User: The target is a TfoX/Sxy family protein from a Rhodocyclaceae bacterium: MSAPAPNTGPLEHLPNLGPKSAAWLAQVGIRDTATLRALGVEEALRRLLAAGMNPSLNLAYALHAGLDGRHWQSLGPEERSGLILLMDGLRAARRDAAADRAD

The starting nanobody, numbered sequentially, is: EVQLVESGGGLVQPGGSLRLSCAASGYNISDYLNGWYRQAPGKGREFVAAIFGGGETTYADSVKGRFTISRDNSKNTVYLQMNSLRAEDTAVYYCAALLRGYSLRAYWGQGTQVTVSS

Where do they meet?

Model: Mainly along the target's helical stretch from E78 to D96, with V41, R46 and H64 nearby. Structures and changes in binding alike come from a model's assessment of each variant's interface, not from measurement. Each candidate is compared with the best design so far, the parent sequence.

User: What does T58I do in CDR2?

Model: It gives a predicted loss. T58 rests against the target's A92 and A93, whereas the model cannot place the mutant with confidence, so the cause is unclear.

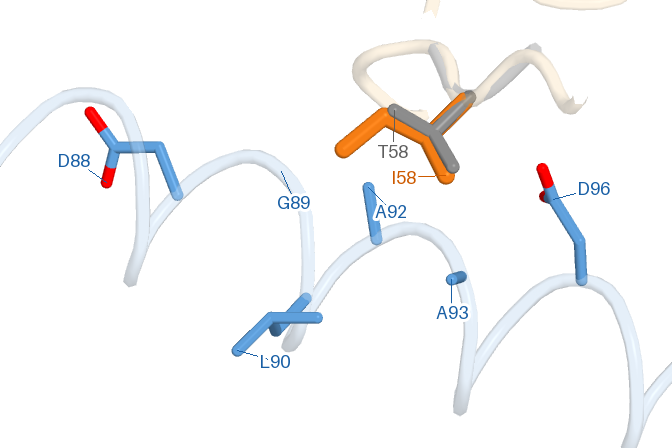
T58I overlaid on the parent's pose near target A92 and A93, with the old side chain gray, the new one orange and target residues blue. Each close-up shows one of several predicted models, with close polar atoms joined by dashes; the text follows the consensus of the predictions, so the two can differ.

User: And T57A/S103T?

Model: The prediction hardly moves. Before and after, binder position 57 only grazes target D96, and 103 grazes H64 and E79, so little seems at stake.

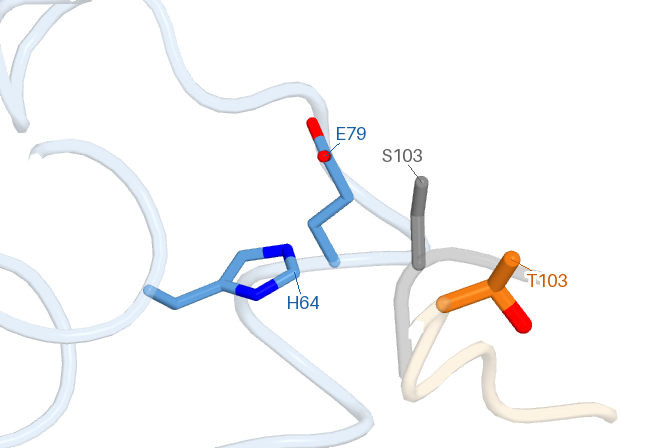
S103T beside target H64 and E79.

User: What about F52G/Y59N/R105Y?

Model: This candidate scores far below the parent sequence and has no reliable pose. In the parent, F52 covers target G89 and L90, Y59 brushes the helix, and R105 lies against E78. Removing the F52 ring is a plausible cause, though no mutation is isolated.

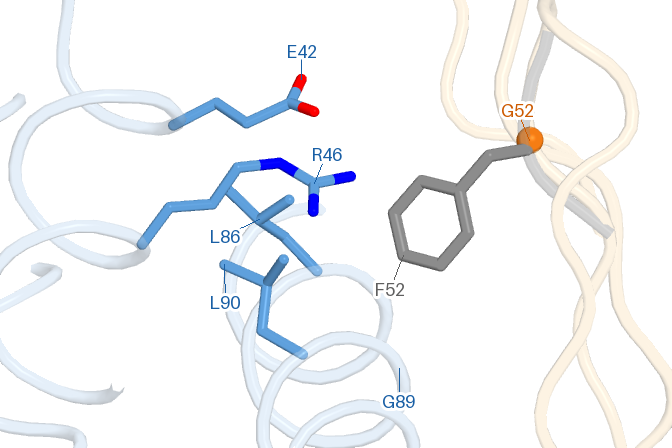
F52G overlaid on the parent's pose near target G89 and L90.

User: How does T58V fare?

Model: It brings a predicted gain and enters the parent sequence. Valine keeps the contacts with target A92 and A93, and binder W108 gains a hydrogen bond to S81. Replacing threonine's hydroxyl with a methyl probably suits those nonpolar alanines without adding isoleucine's bulk.

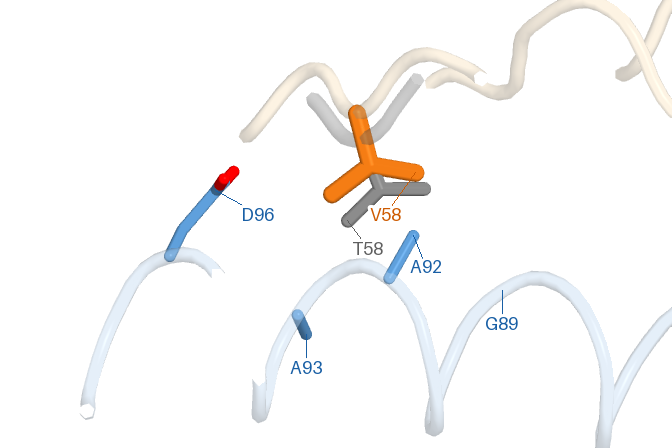
T58V beside target A92 and A93.

User: And L104V in CDR3?

Model: It scores level with the parent sequence, which stays. Valine keeps target H64 and trades V41 for G82 and L83. Binder E56 regains its starting salt bridge to R46 while W108 loses its hydrogen bond, so the changes may cancel.

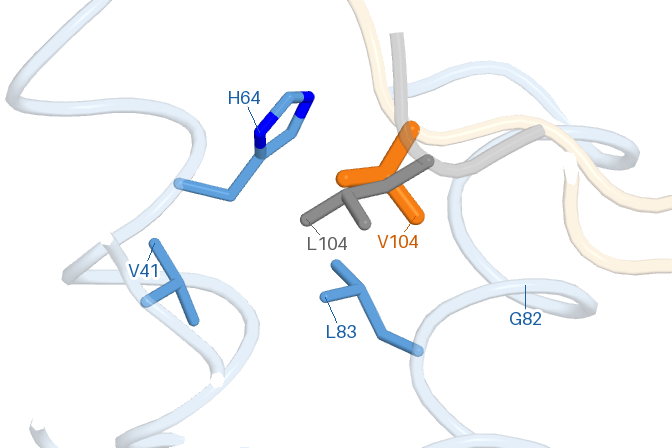
L104V among target V41, H64, G82 and L83.

User: What about L104I/A106G?

Model: By the model, it is more likely to bind, and both mutations carry forward. Isoleucine holds target V41 and H64 while adding G82 and L83, perhaps filling this patch better. Glycine gives up packing on S81 but keeps the backbone hydrogen bond to E78, and the binder's E56 bridge to R46 returns. Neither mutation can take sole credit.

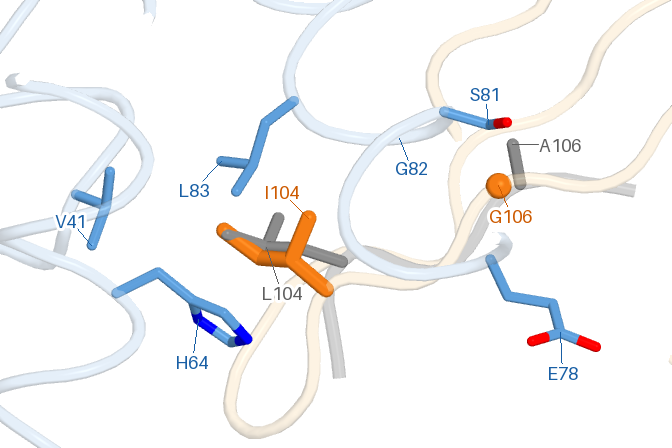
L104I/A106G with target V41, H64, E78, S81, G82 and L83.

User: What does S103T do alone?

Model: There is no appreciable predicted change. Serine has no stable contact here, and threonine merely brushes target H64 and E79.

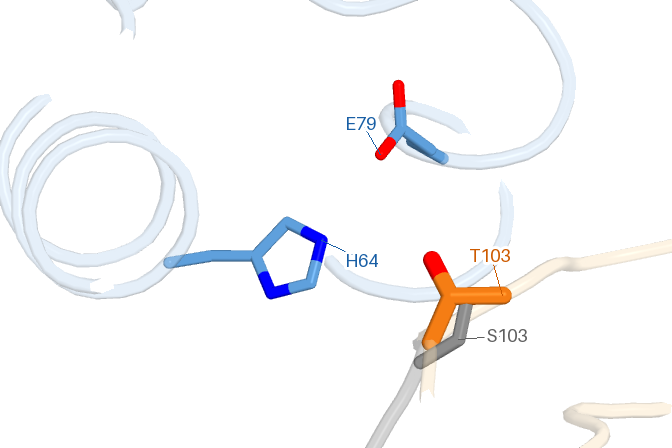
S103T near target H64 and E79.

User: And G35Y/R105Y?

Model: The model rates it a tie. In CDR1, Y35 turns a glancing contact with target L85 into packing and a hydrogen bond to its backbone, while Y105 settles against E78 and E79. However, binder L33 loses L85 and L86, and F52 loses L90, which may offset the additions.

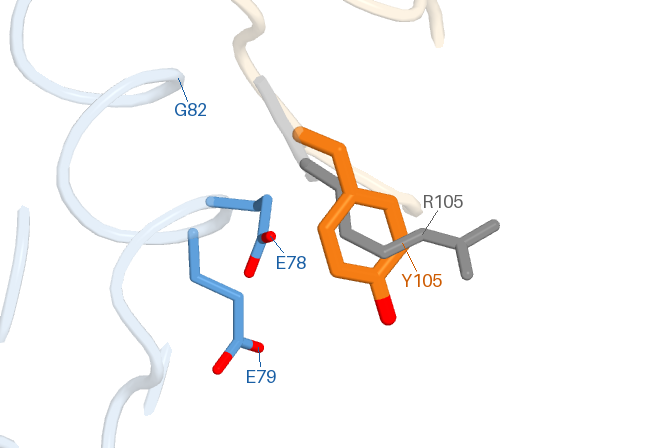
R105Y beside target E78, E79 and G82.

User: How about E56L/L98A/Y102S?

Model: It scores above the parent sequence and replaces it. L56 gives up the salt bridge to target R46 and only skims A93. A98 keeps G82 and exchanges L86 for L85, while S102 grazes H64 where tyrosine had no lasting contact. The bridge appears dispensable, but these contacts do not explain the gain.

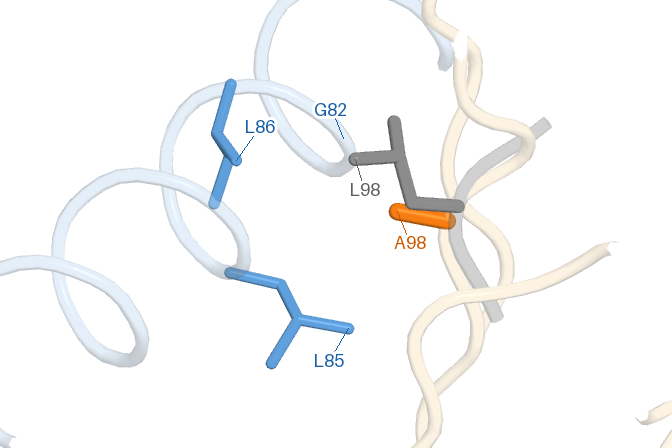
L98A beside target G82, L85 and L86.

User: What happens with L33V/A98M/I104T?

Model: The result is a predicted loss. V33 keeps target L85 but loses L86, M98 shifts from L85 to L86, and the polar T104 retains L83 without H64 or G82. Thinner nonpolar packing at 33 and 104 could be responsible.

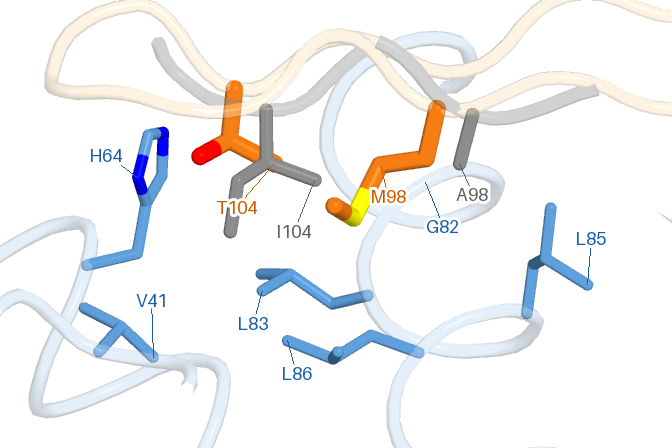
I104T/A98M with target H64, G82, L83, L85 and L86.

User: And S103F?

Model: Predicted binding is essentially unchanged. Serine only skims target H64, and phenylalanine lies against E79, a charged residue that probably offers the ring little.

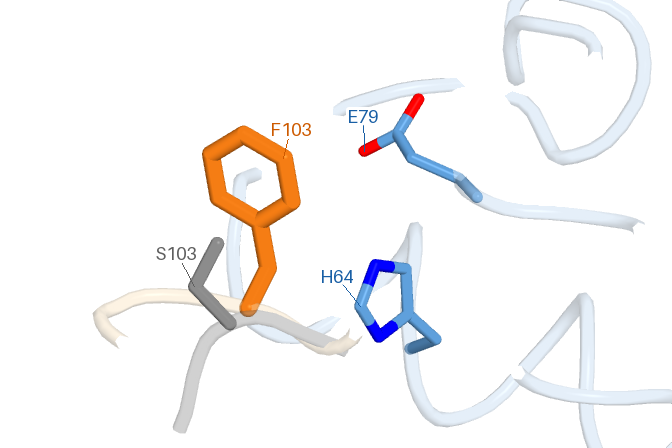
S103F near target H64 and E79.

User: What about R100Y/R105K?

Model: It scores about even with the parent sequence. The salt bridges from binder R100 to target E42 and from R105 to E78 both go. Tyrosine hydrogen-bonds to E42 and rests on it, and lysine still lies against E78, which may compensate.

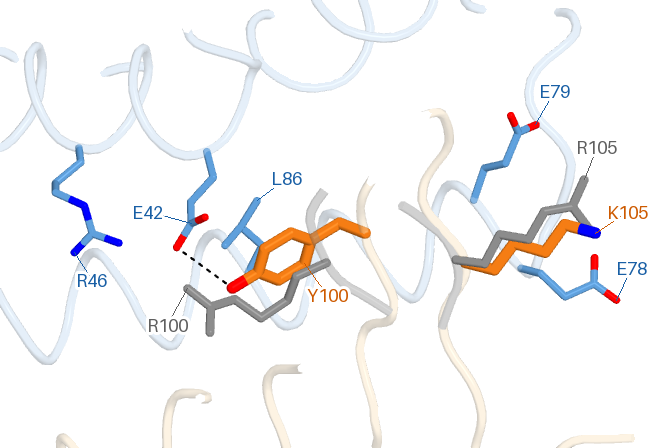
R100Y/R105K near target E42 and E78.

User: How does L33F/V58I/R100K do?

Model: By the model, it is much less likely to bind. F33 trades target L86 for G89, I58 still meets A92 and A93, and K100 loses hold of E42. Binder F52 also leaves L90. Any of the three could contribute, though V58I restores an isoleucine that has already fared poorly.

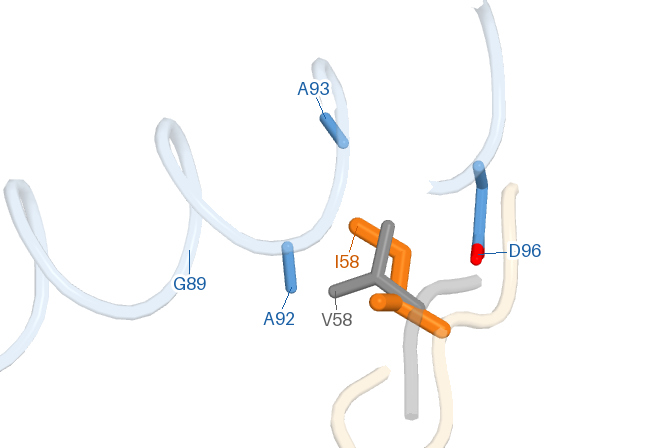
V58I beside target A92 and A93.

User: And A96R, at the base of CDR3?

Model: That produces a large predicted loss. Alanine just brushes target L85, while arginine presses against S81 and L85 and hydrogen-bonds to S81. The added contacts do not explain the drop; perhaps a bulky, charged group is costly to bury here.

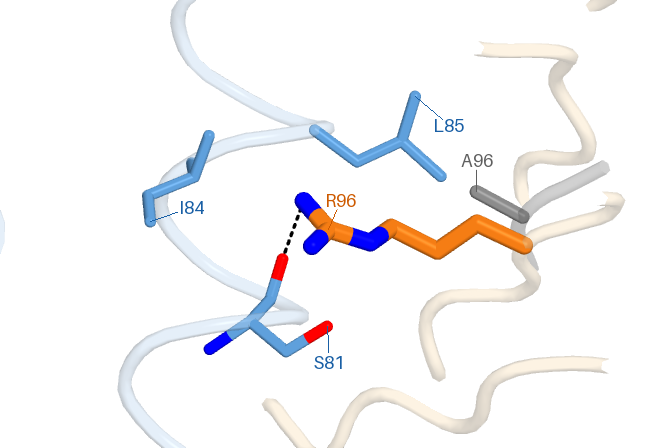
A96R beside target S81, I84 and L85.

User: What about R105L/Y107E?

Model: The predicted outcome is flat. Leucine drops the salt bridge to target E78 but lies against E78 and E79. E107 puts a like charge near E78, which tyrosine only grazed. Charge seems to matter little at this edge.

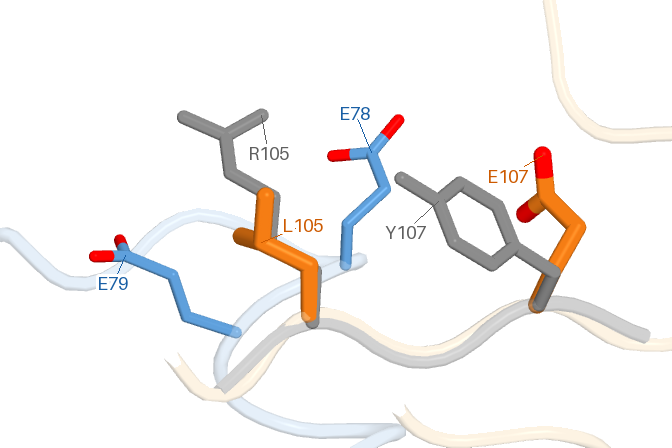
R105L/Y107E near target E78 and E79.

User: And G53A/R100Y/S103T?

Model: It ties with the parent sequence in the model. Binder position 53 stays out of steady contact, and T103 only skims the target. Y100 again replaces the E42 salt bridge with a hydrogen bond and packing, apparently a fair exchange.

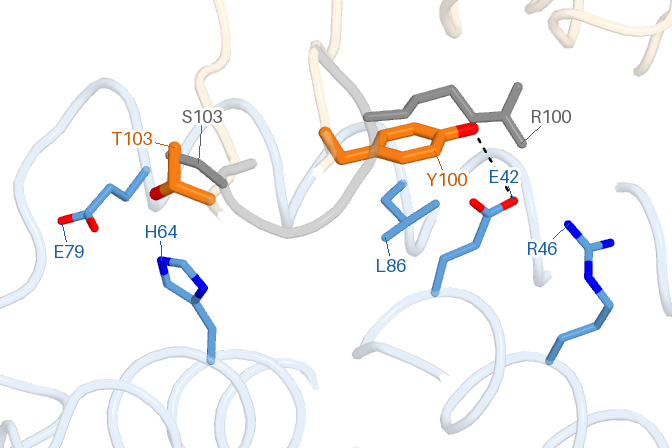
R100Y/S103T near target E42, H64 and E79.

User: What does G106V do?

Model: It scores far below the parent sequence. Valine keeps the backbone bond to target E78 and adds packing on E78, S81 and G82, but binder W108 loses S81 and Y37 loses its packing on D88. The branched side chain probably wedges the framework away from the helix.

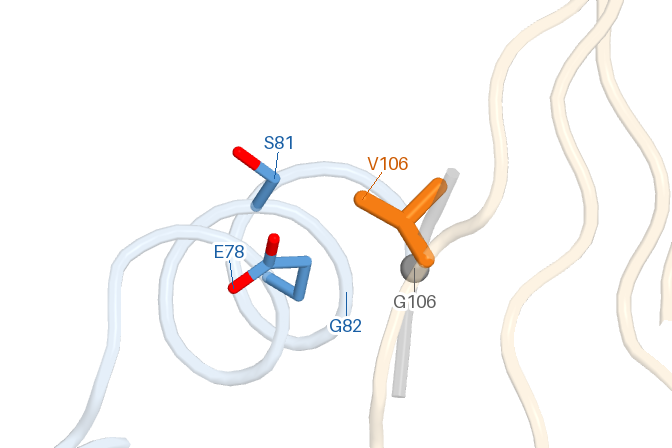
G106V against target E78, S81 and G82.

User: How about L33E/G35R/V58Q?

Model: The model finds it less likely to bind. R35 bonds to the backbone of target L85 and forms a salt bridge with D88, and Q58 trades A92 and A93 for a hydrogen bond to D96. E33 loses L85 and L86, while binder F52 loses G89 and L90. The new polar links seem not to repay the lost packing.

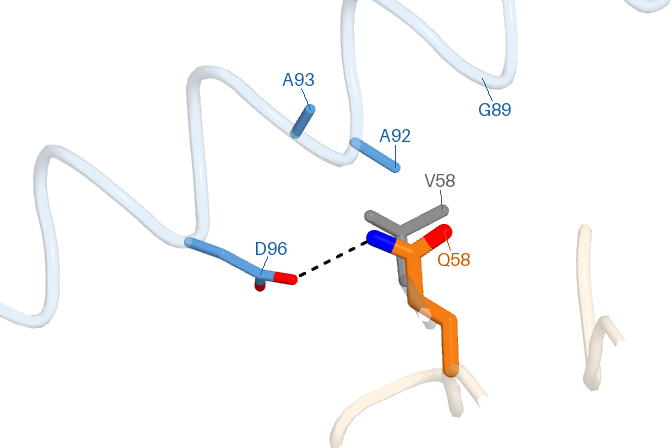
V58Q near target A92, A93 and D96.

User: And L33F alone?

Model: It gives a predicted loss. The ring keeps target L85 but swaps L86 for G89, while binder F52 loses L90 and A98 loses G82. The same shifts appear in L33F/V58I/R100K, suggesting that phenylalanine unsettles its neighbors.

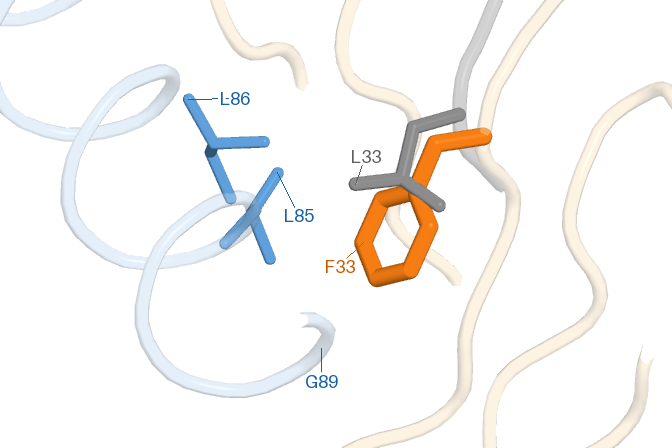
L33F beside target L85, L86 and G89.

User: Which design comes out best?

Model: The one carrying E56L/T58V/L98A/Y102S/L104I/A106G. It scores far above the start, with a moderately confident predicted interface, though real binding is unknown. Its sequence is: EVQLVESGGGLVQPGGSLRLSCAASGYNISDYLNGWYRQAPGKGREFVAAIFGGGLTVYADSVKGRFTISRDNSKNTVYLQMNSLRAEDTAVYYCAAALRGSSIRGYWGQGTQVTVSS

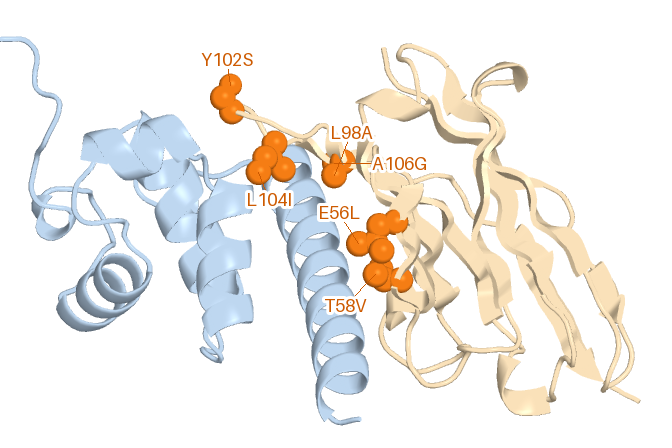
The final complex, with the target pale blue, the binder pale orange and the changed side chains as orange spheres.

User: What does this target want from a binder?

Model: The predictions favor close-fitting nonpolar side chains along its helix: binder L33 on target L85 and L86, F52 on G89 and L90, V58 on A92 and A93, and I104 on H64, G82 and L83. Framework residues Y37 and F47 hold D88 and A92, W108 holds S81, and K64 pairs with D96, though none of these four is varied.

Small residues are favored at binder positions 96 and 106, with the backbone of 106 bonding to target E78. Position 100 can meet E42 with arginine or tyrosine, while 103 and 105 tolerate varied chemistry.

The predictions argue against arginine at 96, valine at 106, phenylalanine at 33, isoleucine at 58, and trading central nonpolar packing for polar links. Extra contacts do not appear to help when they displace existing ones.